# Side-chain swaps in a minibinder against a clostridial ATP-cone protein

The target was an ATP-cone domain-containing protein from Clostridium, or possibly one domain of it: MKFIKKNGNVVSFEPSKIKTSVENAGSDVDIQLNSKELELIVSDVESILISLSREITTGYEVRSIVVEALIKYGYKSIAKSYMLNIL

The starting design was a minibinder of 93 residues: NISFDQLEALIRAAIPDPEVANSLLEVFRKIIEALGGEGALGLTVQEAEQIIQEVVAEAKREGMDDDQLAIRIYRRLFRAMTEKLEEALRANQ

In silico complex, binder last:
């Protein structure tokens, strides 16, 4: 799976960057997710990306999937923080 | 290609809570600017309207609140944009 960044460059998908960005979004709203909660979110995002059956995605599409996963697990305030931090 | 003003009209019609609509529109304004300005989303007005109408219908069936509706619209519009970009890249090979 590869990303097309906003400047047009293509890069490899790195799940650890999702984990870090979710941690930061949680900190912005004073919520500290534990390792198991973060692993569930990252795993769910990876599963959805695989199900797309596409070789290329965008950072915006991946971030929308992360936001949906956060809502699914009840982390609505983190999801809003994450979405607003998209740039 | 849809303009920000056209997108704004569609989103405000779809999402009753103006604070939720404003938040989503701020995200799209920043993304359009980052991608190169008006028309950068690469969707027609008809495509965006159809996607939003489909999501609104889903939201009613599933009992989504306005925040969930906004996230679903965001996801579906960007999925459509990514699919068109991928198609264009394949056409240039």
């Amino acid at each position: 799976m590869k990303f097309i960044k906003k400047n047009g460059n293509v890069v490899s998908f790195e799940p650890s960057k999702i984990k870090t960005s979710v941690e930061n979004a949680g900190s912005d709203v004073d919520i500290q997710l534990n390792s198991k909660e973060l692993e569930l979110i990252v795993s769910d995002v990876e599963s959805i990306l695989i199900s797309l059956s596409r070789e290329i995605t965008t950072g915006y599409e991946v971030r929308s999937i992360v936001v949906e996963a956060l809502i699914k697990y009840g982390y609505k305030s983190i999801a809003k923080s994450y979405m607003l931090n998209i740039l | 290609n849809i303009s920000f003003d056209q997108l704004e009209a569609l989103i405000r019609a779809a999402i009753p809570d103006p604070e939720v609509a404003n938040s989503l529109l701020e995200v799209f304004r920043k993304i359009i600017e980052a991608l190169g300005g008006e028309g950068a989303l690469g969707l027609t007005v008809q495509e965006a309207e159809q996607i939003i109408q489909e999501v609104v219908a889903e939201a009613k069936r599933e009992g989504m609140d306005d925040d969930q509706l906004a996230i679903r619209i965001y996801r579906r519009l960007f999925r459509a944009m990514t699919e068109k970009l991928e198609e264009a890249l394949r056409a240039n090979q």

The site centred on the target helix bearing Tyr60, Glu61, Ser64, Val67, Glu68 and Ile71. It also took in Arg54 in a loop, the strand from Ile56 to Thr58, and a largely helical stretch from Lys76 to Ile86.

All structures and binding effects described here were computed, and none was measured. Each candidate carried one swap and was compared with the reference, the best design up to that point.

## Thr82Asp

For this binder, Thr82Asp in helix 4 was predicted to hinder binding. Neither the starting design nor the candidate could be placed reliably on the target, so no contacts explained the result.

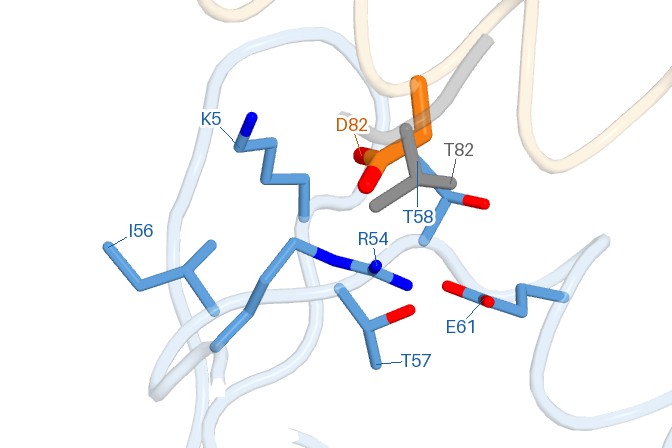
Thr82Asp, with the old side chain in gray, the new in orange, and target residues including Thr57, Thr58 and Glu61 in blue. Dashes in these pictures mark polar contacts in a single prediction; the text counts only contacts that most of the models share.

## Phe78Ile

Relative to the reference, Phe78Ile greatly strengthened the predicted association. A well-defined complex emerged, with this helix 4 isoleucine resting against target Tyr60, Glu61 and Ser64. The rigid phenyl ring had probably been too bulky to let the helices meet. This candidate became the reference.

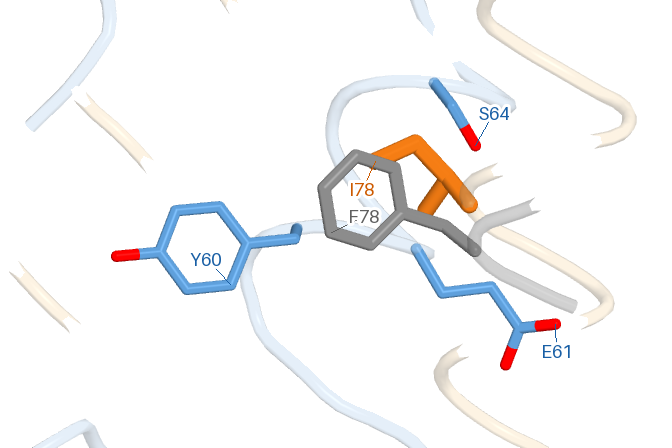
Phe78Ile beside target Tyr60, Glu61 and Ser64.

## Asp67Thr

The computed affinity with Asp67Thr trailed that of the reference. Early in helix 4, the aspartate had formed salt bridges with target Lys76 and Lys80, whereas threonine made no lasting contact. Lost charge pairing was the likely cause, although binder Val27 also lost its hydrophobic contacts.

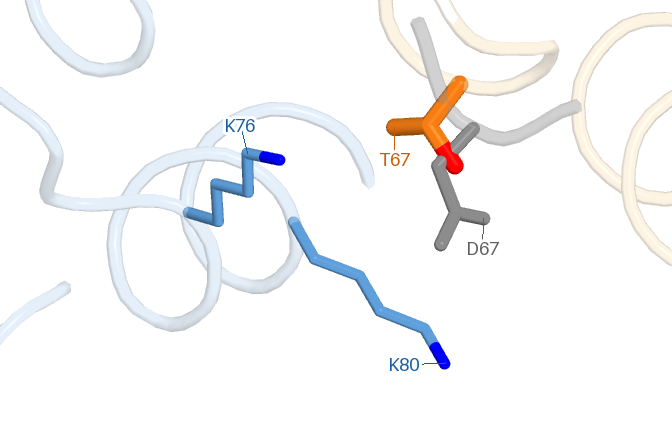
Asp67Thr with target Lys76 and Lys80.

## Tyr74Gln

The modelled grip of the Tyr74Gln candidate loosened. The tyrosine, in helix 4, had lain against target Ser64, Val67 and Met83, but glutamine kept only Ser64. A smaller, polar side chain seemed unable to cover this largely hydrophobic patch.

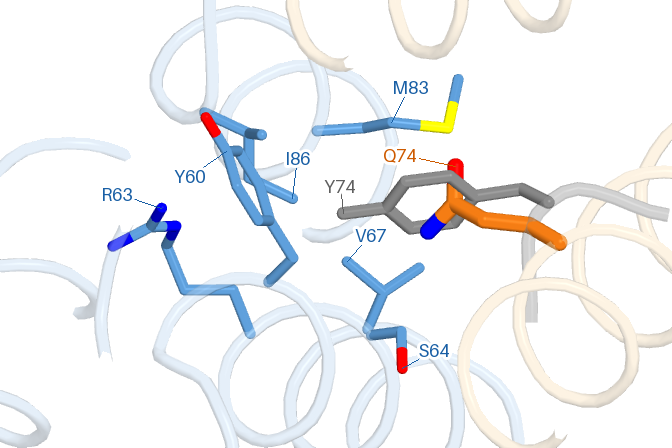
Tyr74Gln among target residues including Ser64, Val67 and Met83.

## Thr82Asp alongside Ile78

With Thr82Asp applied to the reference carrying Ile78, predicted binding was again reduced. Threonine had touched target Thr57 and Glu61 and hydrogen-bonded to Thr58. Aspartate hydrogen-bonded to both threonines but brought its negative charge close to Glu61. Repulsion, perhaps with the cost of partly burying a charge, apparently outweighed the added bonds.

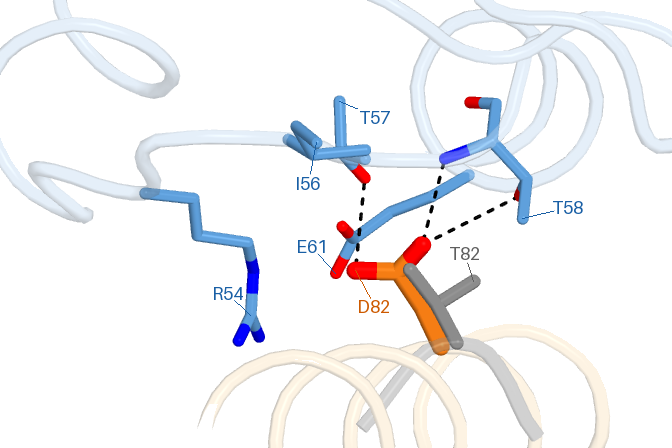
Thr82Asp near target Thr57, Thr58 and Glu61.

## Thr82Arg

Here Thr82Arg sharply lowered predicted binding. The candidate had no dependable placement, so nothing could be said to replace threonine's contacts with target Thr57, Thr58 and Glu61. A positive charge might have complemented Glu61, but arginine was plausibly too large for the space.

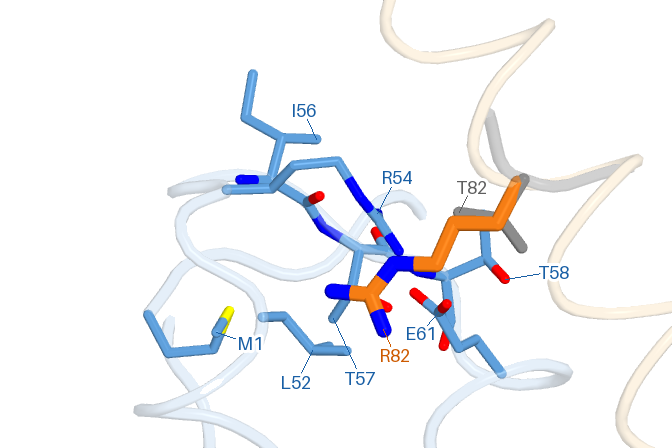
Thr82Arg laid onto the earlier design's pose, near target Arg54, Thr57, Thr58 and Glu61.

## Ser23Val

For this binder, Ser23Val was computed to be roughly binding-neutral. Serine, in helix 2, had only grazed target Leu84, while valine leaned on Lys80 and Leu84. Other contacts came and went, with binder Asp65 losing its salt bridge to target Lys76, so gains and losses may have cancelled. The swap was not kept.

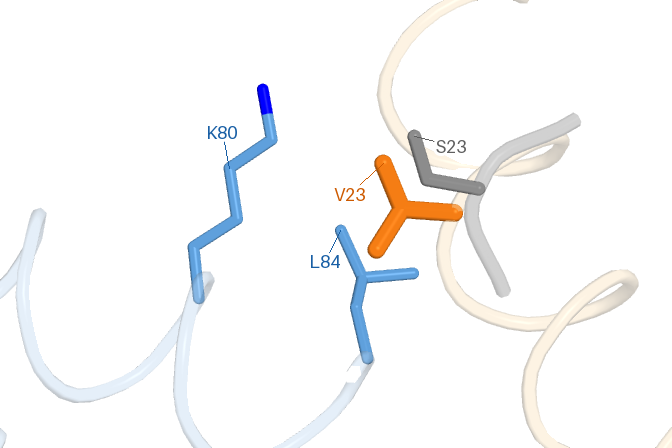
Ser23Val next to target Lys80 and Leu84.

## Tyr74Phe

Relative to the reference, Tyr74Phe did not appreciably alter the modelled association. Phenylalanine still met target Ser64 and Met83, and exchanged Val67 for Ile86. Taken with the glutamine result, this suggested that the ring mattered and the hydroxyl was dispensable. The reference retained tyrosine.

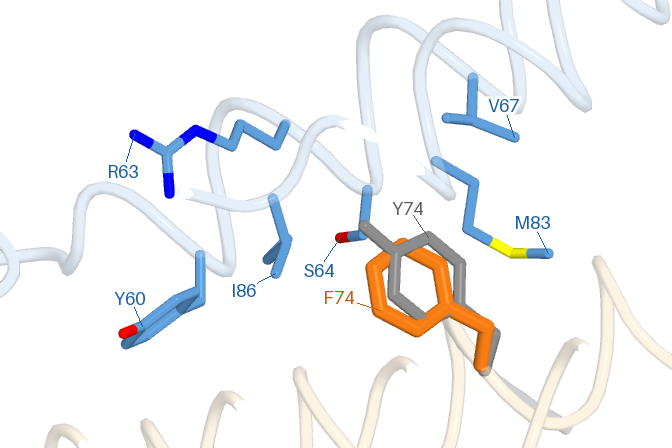
Tyr74Phe with target Ser64, Val67, Met83 and Ile86.

## Asp67Lys

The predicted affinity conferred by Asp67Lys fell far below that of the reference. Aspartate had paired with target Lys76 and Lys80, but the lysine candidate found no convincing binding mode. Repulsion from those lysines would explain why reversing the charge cost more than removing it.

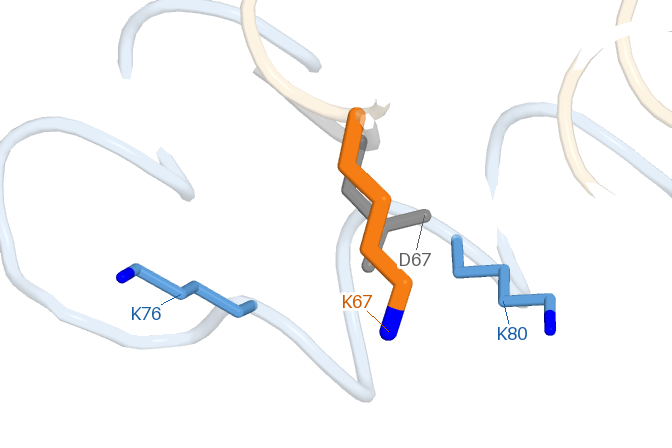
Asp67Lys and the target's Lys76 and Lys80.

## Arg75Tyr

The grip of the Arg75Tyr candidate was predicted to loosen. At this helix 4 position, tyrosine preserved arginine's contacts with target Ser64, Ile65 and Glu68, but not its salt bridge to Glu68. Binder Arg72 took up a bridge to that glutamate, apparently without making good the loss.

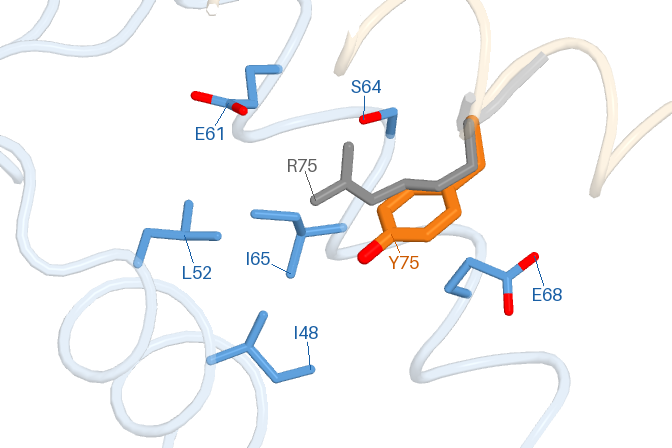
Arg75Tyr opposite target Ser64, Ile65 and Glu68.

## Ile71Ala

With Ile71Ala applied, computed binding was enhanced. The binder's isoleucine had contacted Val67 and Ile71 of the target, whereas alanine sat against Glu68. Binder Gln68 now reached target Ile71, and binder Glu26 and Lys30 engaged target Leu84, the lysine by a hydrogen bond to its backbone. The smaller side chain may have let helix 4 settle more favorably, even though binder Asp67 gave up its bridge to target Lys80. This candidate became the reference.

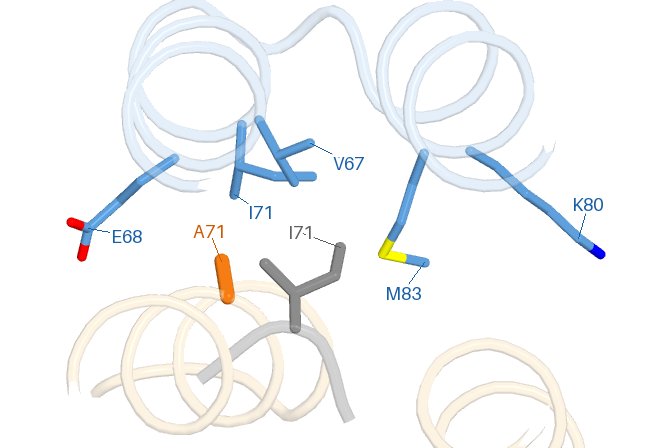
Binder swap Ile71Ala facing target Val67, Glu68 and Ile71.

## Ala71Glu

Here Ala71Glu lowered predicted binding by a wide margin, leaving no trustworthy model of the complex. Alanine had lain directly against target Glu68, so glutamate presumably introduced both crowding and a like charge. Alanine stayed.

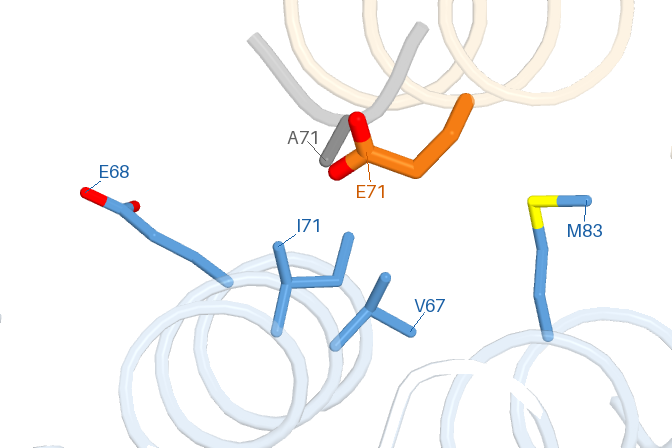
Ala71Glu with target Val67, Glu68, Ile71 and Met83.

## Ile78Met

For this binder, Ile78Met was predicted to help binding. Methionine touched the same target residues as isoleucine, namely Tyr60, Glu61 and Ser64, and binder Met81 gained contact with Tyr60. A flexible, unbranched chain may have followed this surface better than either branched isoleucine or rigid phenylalanine. The swap was carried forward into the reference.

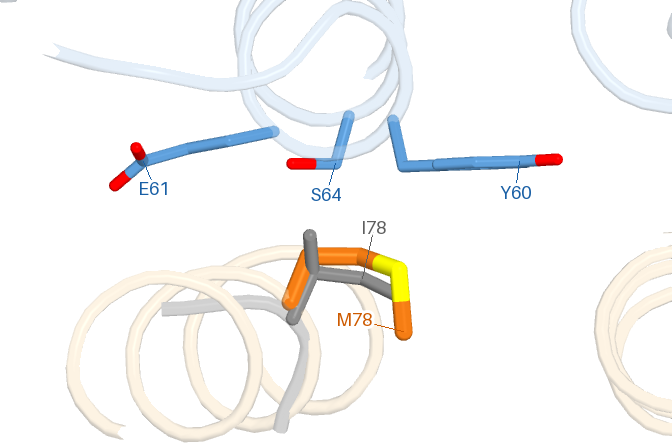
Ile78Met against target Tyr60, Glu61 and Ser64.

## Ala34Asp

Relative to the reference, Ala34Asp left the computed association about the same. Alanine, in helix 2, had scarcely reached target Tyr60. Aspartate hydrogen-bonded to it, formed a salt bridge with target Lys6 and touched Leu87. These polar interactions perhaps only repaid the cost of displacing water, and the swap was set aside.

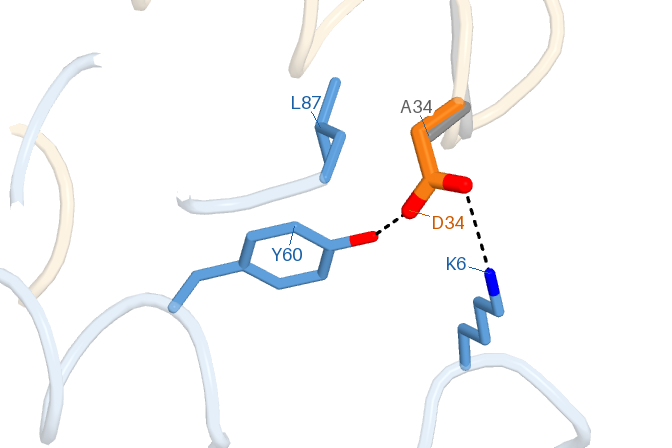
Ala34Asp near target Lys6, Tyr60 and Leu87.

## Leu35Val

The expected affinity with Leu35Val roughly equalled that of the reference. Both side chains reached from helix 2 to target Tyr60, suggesting that this contact did not require leucine's extra length. The reference was unchanged.

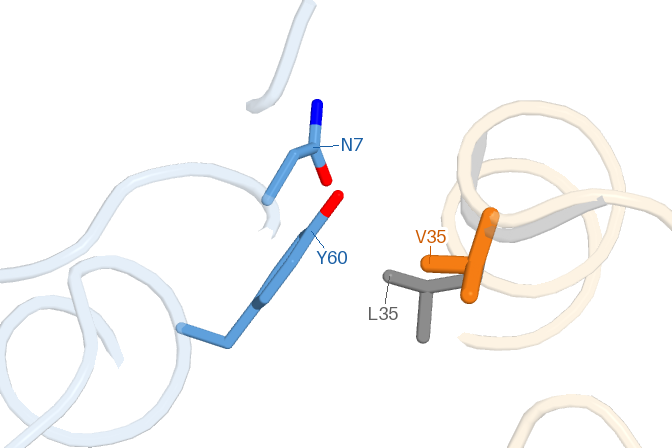
Leu35Val beside target Asn7 and Tyr60.

## Leu35Glu

The modelled grip of the Leu35Glu candidate neither tightened nor loosened appreciably. Glutamate kept leucine's contact with target Tyr60, added a hydrogen bond to it and reached target Lys6. Tolerance of a charge suggested a partly exposed position at the rim. Leucine was retained.

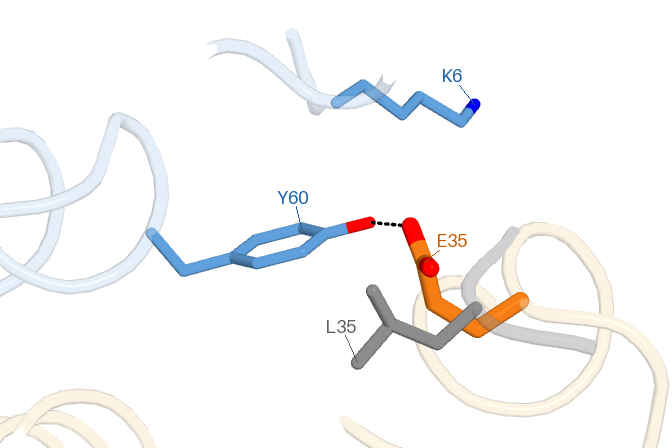
Leu35Glu with target Lys6 and Tyr60.

## Arg79His

With Arg79His applied, predicted binding was maintained. The helix 4 arginine had stood near the like charge of target Arg54, whereas histidine hydrogen-bonded to Arg54 and Glu61. The contacts did not explain why this seemingly favorable exchange brought no gain, and it was not adopted.

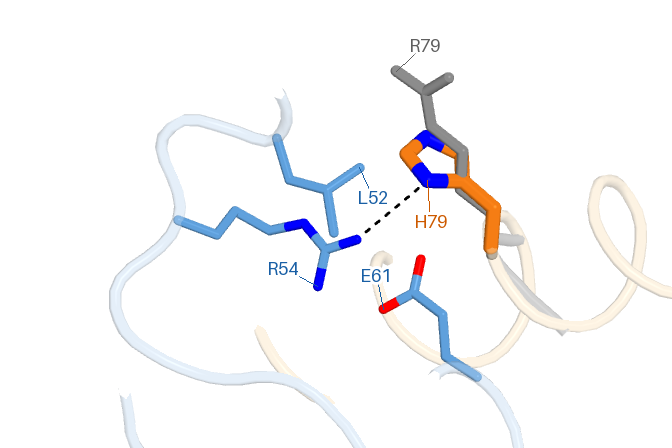
Arg79His near target Leu52, Arg54 and Glu61.

## Ile71Ala and Phe78Met together

The best design in the series combined Ile71Ala with Phe78Met, the latter reached by way of isoleucine. It was predicted to bind far better than the starting design, and its complex was modelled with confidence.

Its sequence was: NISFDQLEALIRAAIPDPEVANSLLEVFRKIIEALGGEGALGLTVQEAEQIIQEVVAEAKREGMDDDQLAARIYRRLMRAMTEKLEEALRANQ

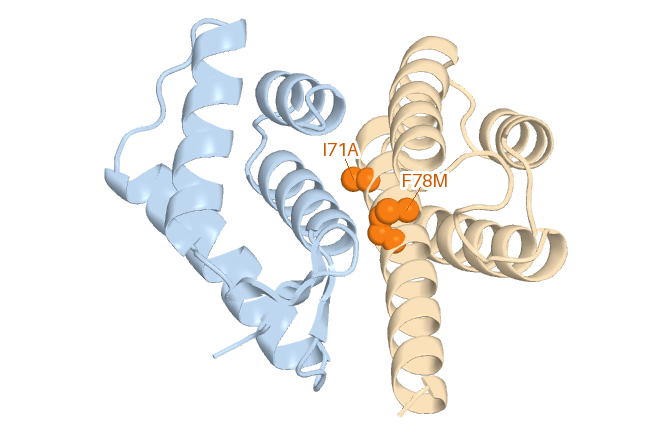
The final complex, with the target in pale blue, the binder in pale orange, and the side chains changed by Ile71Ala and Phe78Met as orange spheres.

## What the predictions favored

Binder helix 4 carried most of the modelled interface. The predictions favored a flexible hydrophobic side chain at position 78, against target Tyr60, Glu61 and Ser64, and a small, uncharged one at position 71. They also favored an aromatic ring at 74, where tyrosine and phenylalanine served about equally, and a compact, neutral residue such as threonine at 82, beside the target strand. Preferred charges complemented the target: an acid at binder position 67 by the lysines, and arginine at 75 opposite target Glu68.

Helix 2 added contacts around target Tyr60, Met83, Leu84 and Ile86. The swaps tried at its positions 23, 34 and 35, like that at 79 in helix 4, were tolerated without predicted benefit, even when they added contacts.

The predictions weighed most heavily against phenylalanine at binder position 78, arginine at 82, lysine at 67 and glutamate at 71. They also disfavored aspartate at 82 and the loss of the charge at 67, the ring at 74 or the salt bridge at 75. Overall, they suggested that a binder for this target should first avoid crowding and like charges along its central helix, since extra contacts alone did not improve modelled binding.